# Mutating a minibinder against ribosomal protein bS6

The starting design was an 88-residue minibinder set against the β-strands of small ribosomal subunit protein bS6 from a Deltaproteobacteria bacterium. All structures here were predicted, and all binding outcomes were computed from them rather than measured.

Target sequence: MQQYETLFVLHPEVPEAHVREIIERAKKLLEGMGAQVGQVHEWGLRDLAYPIQKLRRGNYVVIEYAATGEAVRELERTLRIADEVLRYISVRAAEVTRKVRPSRRKPVRPAAVADAPATVE

Starting binder sequence: GNIYFNEKNFGEEMADELIEALQEAGFEIESVTAKRIPDGDAVLVRITFPDGSKAPVGEFMDEDDMKDFNGEEFIKKIVKVVEELYNQ

This is the structural model for those sequences.
Amino acid sequence: MQQYETLFVLHPEVPEAHVREIIERAKKLLEGMGAQVGQVHEWGLRDLAYPIQKLRRGNYVVIEYAATGEAVRELERTLRIADEVLRYISVRAAEVTRKVRPSRRKPVRPAAVADAPATVE
Amino acid sequence: GNIYFNEKNFGEEMADELIEALQEAGFEIESVTAKRIPDGDAVLVRITFPDGSKAPVGEFMDEDDMKDFNGEEFIKKIVKVVEELYNQ
């Protein structure tokens, strides 16, 4: 059992009710394989850095869960065949590319970002 | 300037640039996970903050996108996601 995160991107025209159905199906699949589903993040409709099938936006969902590798593969198989799912990716929570050492706040970084000019959109 | 990530070190170079960009924007970062899945045409970026919260960002690229990959634009979009999460 390891902690995993699976991000998947749904077609922007998928209705919100259908998004929740897809999420519920994913959760039930994982739970049926003995996984423990944690938080589900519905990040909503977001711009894509790179178009998918000429779509410039996608609906982002992240599921955090503890599972075996077998459960992850089965979830991914289900996502792969779902017409509503544009892309998906899974990563182990323990997978870290760079860890930032705790350092004091950067003294040269002022709080000016919090005081951005009123011309912000 | 343009930022280009080496295929062999894509995740490491992306993470280094992202950490710098997020710190420049005033965020304190615990760790970054940056992974490319060539089979799935996907890049995952997961940012972990010191309070344990996370901002997973997935971006997806086909073969043509990889030829025109712009690391600077990619990093800027990720920083924007983090800003939206924290309402900086």

The binder's first strand paired through backbone hydrogen bonds with target Thr97, Arg98 and Val100, and its first helix lay against the same stretch. Its third strand placed Phe60 in a largely hydrophobic patch formed by target Leu7, Val9, Ile52, Arg87, Tyr88 and Ile89. Binder Pro56 rested on target Trp43, while the second and third helices reached the target loop carrying Ala49 and Tyr50.

Each variant was made from, and compared with, the best binder so far, called the baseline.

## Variant 1: Leu85 to Phe

Leu85, in the binder's third helix, had no consistent target contact. When Phe was introduced there, predicted binding held steady, and the baseline was kept. The new ring reached target Trp43, but that contact apparently added little.

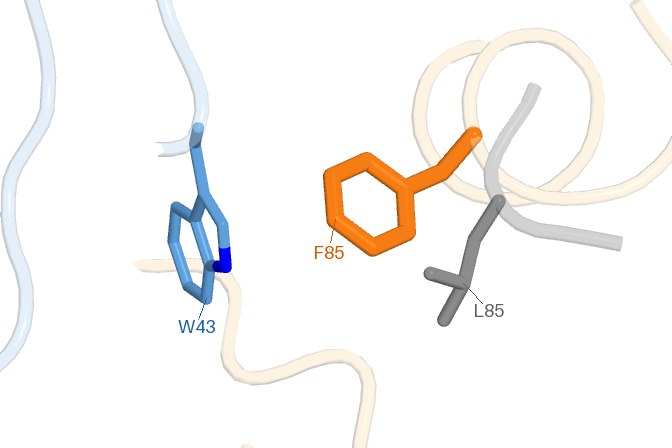
Leu85 to Phe beside target Trp43, with the old side chain gray, the new one orange and the target residue blue. The close-ups each come from a single predicted structure, whose polar contacts are dashed; a bond that most other predictions lack is treated as absent in the text.

## Variant 2: Glu12 to Tyr, Phe60 to His, Gln88 to Leu

Binder Glu12 lay against target Arg98, Phe60 occupied the hydrophobic patch, and the terminal Gln88 had no regular partner. These mutations greatly weakened predicted binding. The variant could not be placed reliably. Polar histidine may suit the patch poorly, but its effect was not isolated.

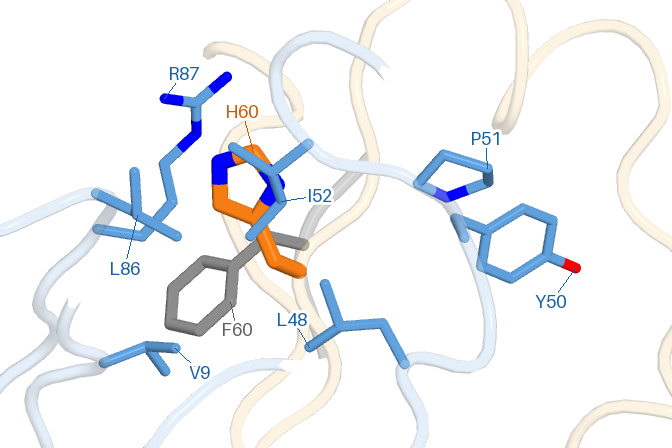
Phe60 to His, overlaid on the baseline pose, near target Val9, Ile52 and Arg87.

## Variant 3: Arg46 to Asn, Phe60 to Thr, Asp65 to Leu

Arg46, in the binder's second strand, formed a salt bridge with target Glu5. Phe60 sat in the patch, and Asp65, in the second helix, touched target Tyr50. Per the model, binding moved sharply downward. No dependable pose emerged, though losing both a charge pair and a large ring could plausibly account for the drop.

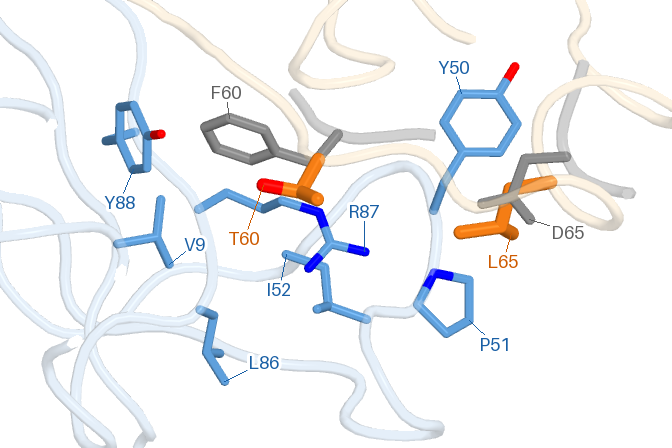
Phe60 to Thr and Asp65 to Leu, overlaid on the baseline pose, near target Val9, Tyr50 and Arg87.

## Variant 4: Ala15 to Met

Ala15, in the binder's first helix, sat against target Thr97 and Arg98. When Met was introduced, predicted binding declined. Its placement was uncertain, but there may be little room for a long side chain so close to the paired strands.

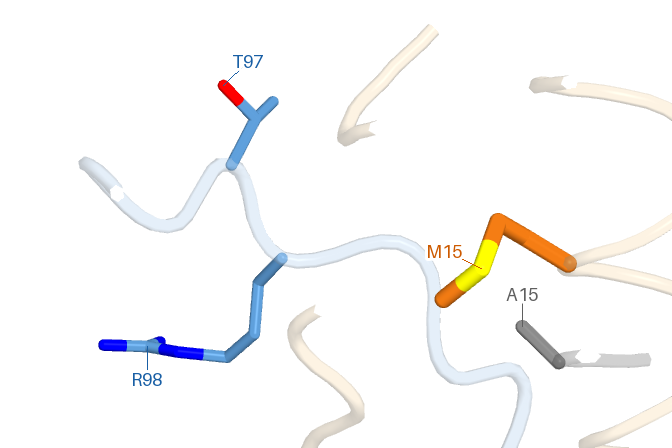
Ala15 to Met beside target Thr97 and Arg98.

## Variant 5: Asp16 to Trp, Ile29 to Phe, Arg46 to Trp

Binder Asp16 and Arg46 formed salt bridges with target Arg98 and Glu5, respectively, and the loop residue Ile29 touched target Val100. The three aromatic replacements weakened modelled binding severely, leaving no trustworthy pose. Neither salt bridge could survive the change, and the added bulk may also have interfered.

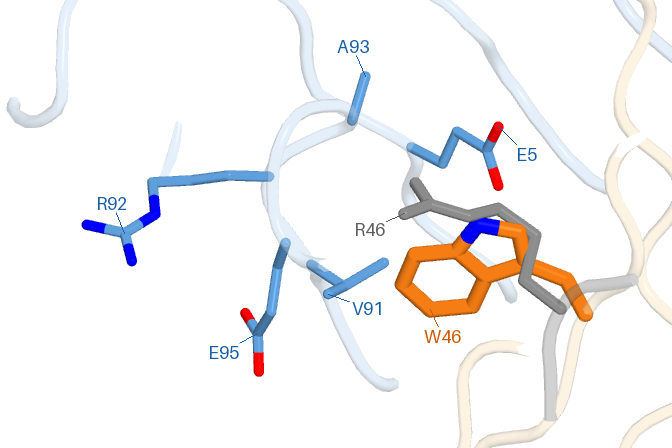
Arg46 to Trp, overlaid on the baseline pose, near target Glu5, Val91 and Glu95.

## Variant 6: Arg46 to Ile, Phe60 to Trp

Binder Arg46 paired with target Glu5, and Phe60 lay in the hydrophobic patch. Relative to the baseline, computed binding moved downward. The new contacts could not be established, so the lost charge, the larger ring or both may have been responsible.

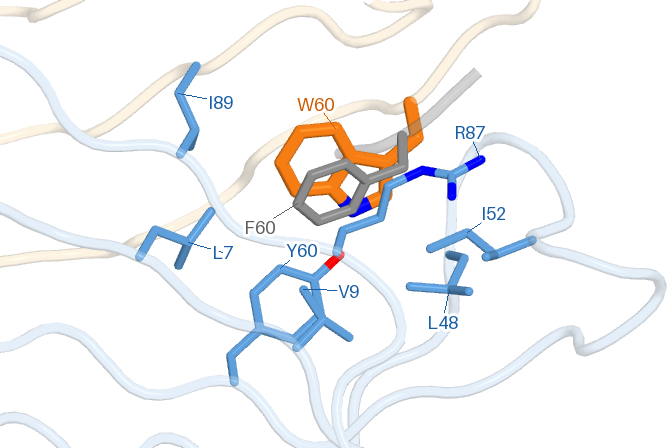
Phe60 to Trp among target Leu7, Val9, Ile52 and Ile89.

## Variant 7: Val57 to Leu

Val57, in the binder's third strand, made no lasting contact with the target. When Leu was introduced, predicted binding improved greatly, and this variant became the baseline.

Leu57 packed against target Trp43, suggesting that one extra carbon let it reach the broad, nonpolar indole ring. Elsewhere, binder Ile37 met target Val91 and the backbone of binder Gly40 hydrogen-bonded to target Arg87, while binder Lys35 lost its salt bridge to target Glu95.

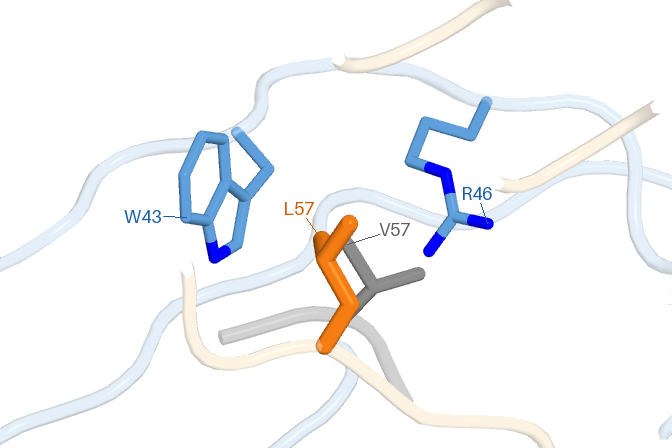
Val57 to Leu beside target Trp43 and Arg46.

## Variant 8: Phe60 to Met

Binder Phe60 still touched target Leu7, Val9 and the rest of the patch. Met at this position, with no other mutation, greatly weakened predicted binding, and the pose became unreliable. Since methionine is also hydrophobic, the patch probably needed the flat, rigid shape of the phenyl ring as well.

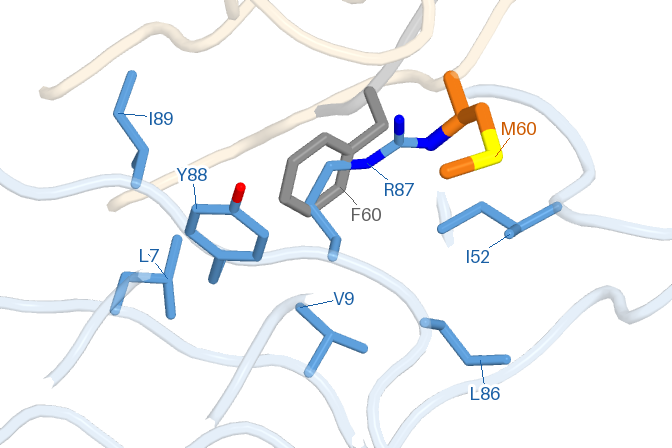
Phe60 to Met among target Leu7, Val9, Ile52 and Ile89.

## Variant 9: Ala55 to Val, Met61 to Val, Lys77 to Phe

In the binder's third strand, Ala55 touched target Trp43 and Met61 touched target Tyr50. Lys77, in the third helix, lay against target Ala49. Per the model, binding moved upward, and all three mutations were carried forward.

Both valines kept the old partners, while Phe77 spread across target Asp47, Leu48 and Ala49. Binder Lys80 also gained a salt bridge to target Asp47. Valine's preference for strands and the ring's wider coverage may both have helped, but their contributions could not be separated.

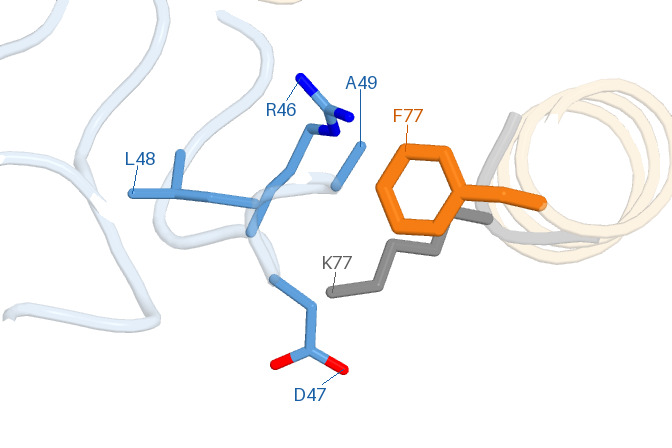
Lys77 to Phe beside target Asp47, Leu48 and Ala49.

## Variant 10: Pro56 to Ser

Binder Pro56 now nestled among target His41, Trp43 and Val62, with a backbone hydrogen bond to that tryptophan. When Ser was introduced, predicted binding declined steeply. The hydrogen bond survived but the packing vanished, suggesting that proline's nonpolar ring, and perhaps its rigidity, supplied what a small polar side chain could not.

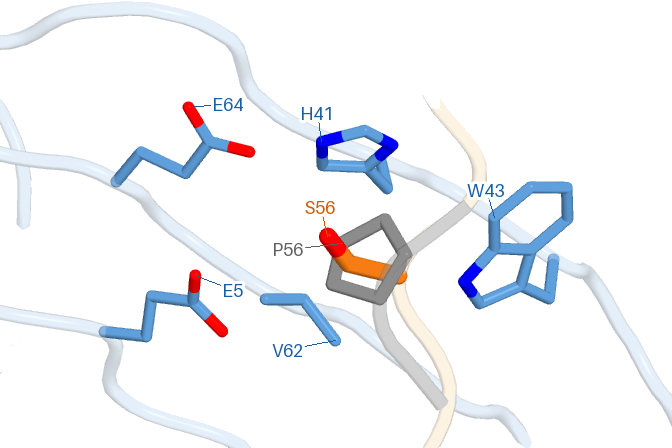
Pro56 to Ser near target His41, Trp43 and Val62.

## Variant 11: Ile19 to Tyr, Gly26 to Trp, Phe77 to Tyr

Ile19, in the binder's first helix, touched target Arg98 and Val100. The loop residue Gly26 grazed target Pro107 through Arg109, and Phe77 covered target Asp47 through Ala49. Together the mutations greatly weakened modelled binding.

The binder shifted. Tyr19 kept only target Val100, Trp26 made only glancing contact, and Tyr77 turned to hydrogen-bond with target Arg46. Backbone pairing with target Val100 was lost, so the added bulk may have disturbed the strand pairing.

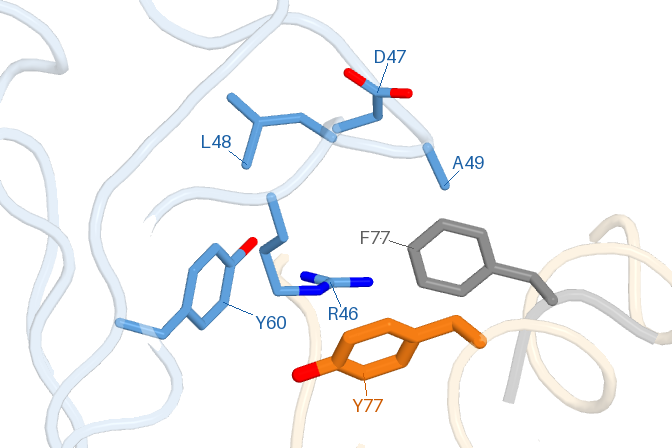
Phe77 to Tyr near target Arg46, Ala49 and Tyr60.

## Variant 12: Gly40 to Leu

Gly40, in a binder loop, hydrogen-bonded through its backbone to target Arg87. With Leu there, computed binding moved downward. The bond remained and Leu40 even added contact with target Ile89, although binder Lys80 lost its salt bridge. The local contacts did not explain the decline; the loop may have needed glycine's flexibility.

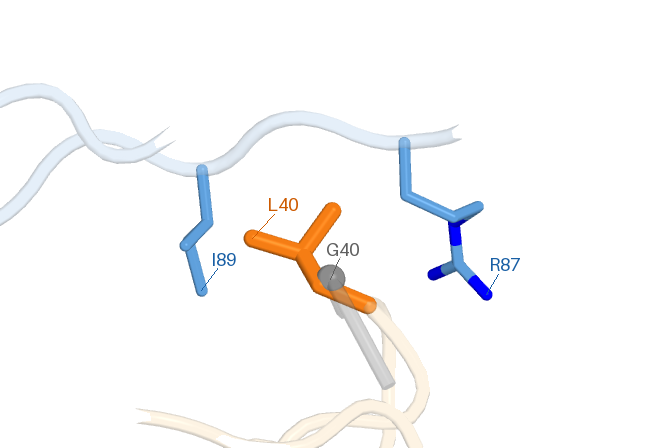
Gly40 to Leu beside target Arg87 and Ile89.

## Variant 13: Ile19 to Glu, Glu28 to Arg, Glu59 to Val

Binder Ile19 touched target Arg98 and Val100, and Glu28, in a loop, brushed target Pro107. Glu59, in the third strand, formed a salt bridge with target Arg46 and a hydrogen bond to the backbone of target Ala49. When the mutations were introduced, predicted binding declined.

In the shifted pose, Glu19 kept only target Val100, Arg28 had no regular partner, and Val59 merely skimmed target Leu7 and Ala49. Losing the polar bonds of Glu59 and putting a charge in place of Ile19 were both plausible costs.

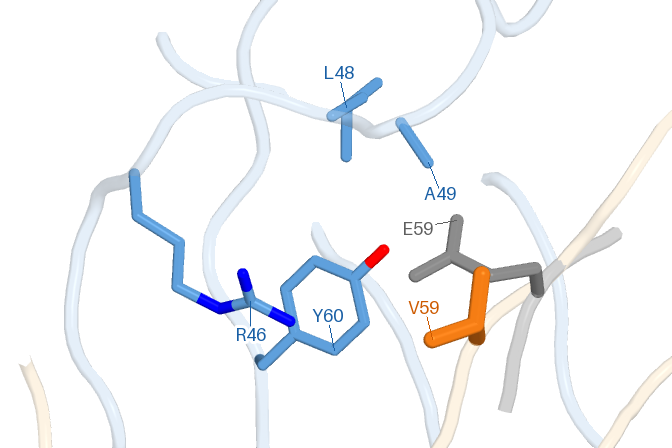
Glu59 to Val near target Arg46, Ala49 and Tyr60.

## Variant 14: Val32 to Ile, Phe74 to Leu

Val32, in the binder's first strand, paired with the backbone of target Thr97 and Arg98, while Phe74, in the third helix, touched target Ala49. These mutations weakened predicted binding by a wide margin.

Ile32 preserved the pairing, and Leu74 touched target Tyr50 instead. Binder Gly40 and Lys54 lost their bonds to target Arg87 and Glu64, respectively, but other contacts appeared, leaving the size of the drop unexplained.

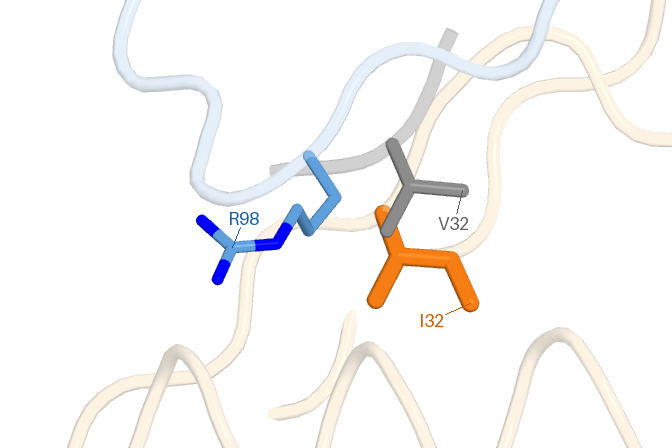
Val32 to Ile beside target Arg98.

## Variant 15: Asp65 to Phe, Phe69 to Asn, Phe77 to Ser

Binder Asp65 rested on target Tyr50, which Phe69 grazed from a binder loop, and Phe77 covered target Asp47 through Ala49. Per the model, binding moved far downward.

Phe65 reached target Ala49, Asn69 found no stable partner, and Ser77 only brushed target Arg46. Binder Val61 and Phe74 also let go of the target loop, so thinner packing across this region was a likely cause.

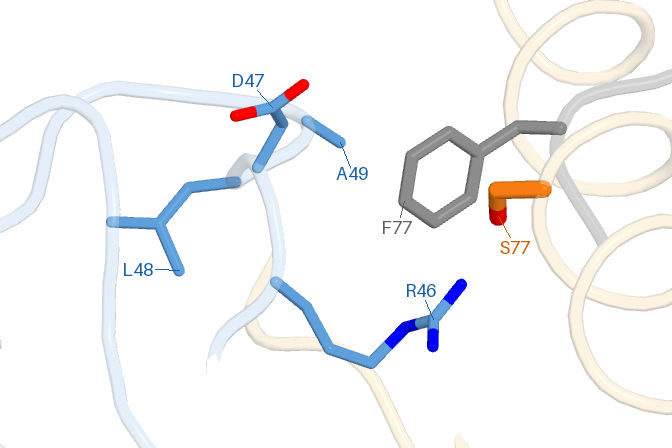
Phe77 to Ser beside target Arg46, Asp47, Leu48 and Ala49.

## Variant 16: Asp65 to Glu, Glu73 to Lys

Binder Asp65 touched target Tyr50, while Glu73, in the third helix, had no consistent contact. When both mutations were introduced, predicted binding improved, and the variant became the baseline.

Glu65 stayed on target Tyr50. Lys73 hydrogen-bonded to the backbone of target Leu48 and lay against target Ala49. Binder Asn70 gained a backbone hydrogen bond to target Tyr50, and Phe77 moved onto target Arg46 and Tyr60. Unlike glutamate, lysine can donate a hydrogen bond to a carbonyl, which may have helped, although neither mutation was tested alone.

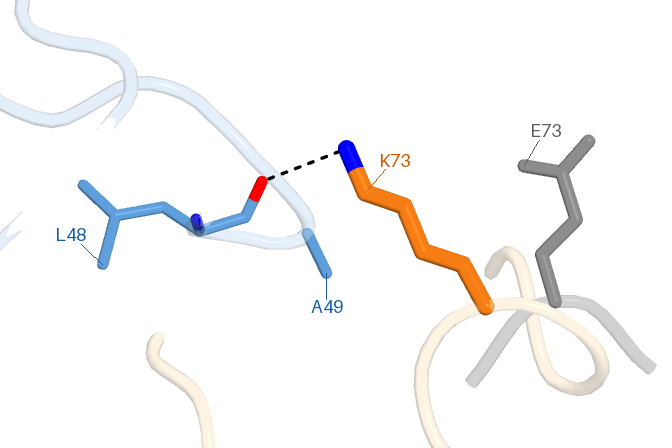
Glu73 to Lys beside target Leu48 and Ala49, with the old binder overlaid on the new pose.

## Variant 17: Leu85 to Lys

In this baseline, binder Leu85 touched target Trp43. Replacing it with Lys weakened predicted binding. Lys85 kept that contact, but binder Asn70, Lys73 and Phe77 each lost a recently gained one. Given the earlier tolerance of Phe, this position may prefer a nonpolar side chain beside the indole.

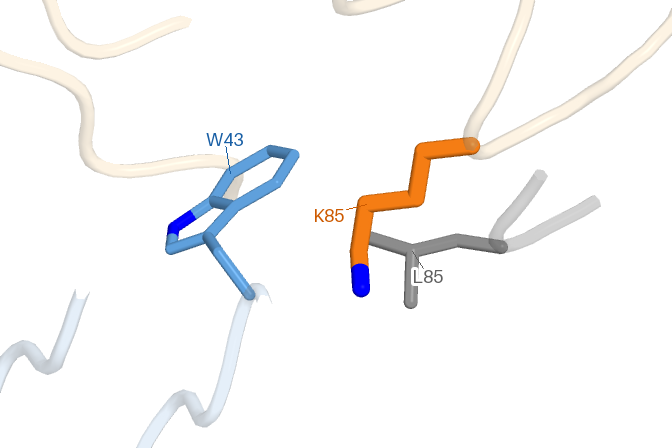
Leu85 to Lys beside target Trp43.

## The final design and what the target wants

Variant 16 was the best design, with far stronger predicted binding than the start. It carried Ala55 to Val, Val57 to Leu, Met61 to Val, Asp65 to Glu, Glu73 to Lys and Lys77 to Phe.

Final binder sequence: GNIYFNEKNFGEEMADELIEALQEAGFEIESVTAKRIPDGDAVLVRITFPDGSKVPLGEFVDEDEMKDFNGEKFIKFIVKVVEELYNQ

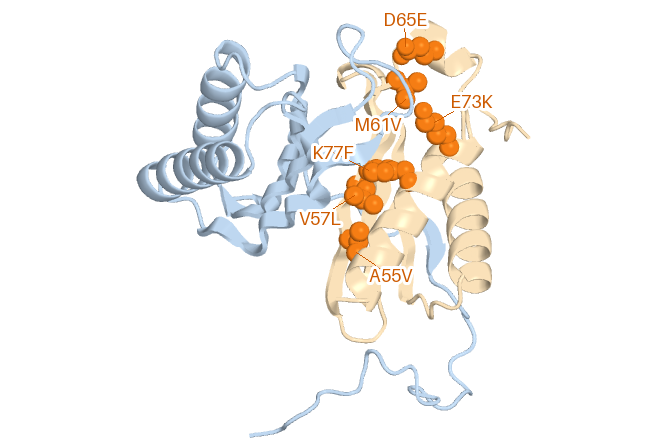
The final complex, with the target pale blue, the binder pale orange and the mutated side chains as orange spheres.

The predictions favored nonpolar cover for target Trp43, supplied by binder Val55, Pro56, Leu57, Val81 and Leu85. Single mutations gave the strongest support to Pro56 and Leu57. They also favored binder Phe60 in the patch around target Leu7, Val9 and Ile89, and every variant that replaced it fared worse.

Along target Arg46 through Tyr50, the favored design combined the ring of binder Phe77 with hydrogen bonds from binder Glu59 and Lys73 to the target backbone, though this evidence came from grouped mutations. It also retained the first strand's pairing with target Thr97 through Val100, and salt bridges from binder Asp16 and Arg46 to target Arg98 and Glu5.

The predictions argued against larger side chains at binder Ala15 and Gly40, polar replacements for Pro56 or Leu85, and trading the ring of Phe60 for a flexible chain, even a hydrophobic one.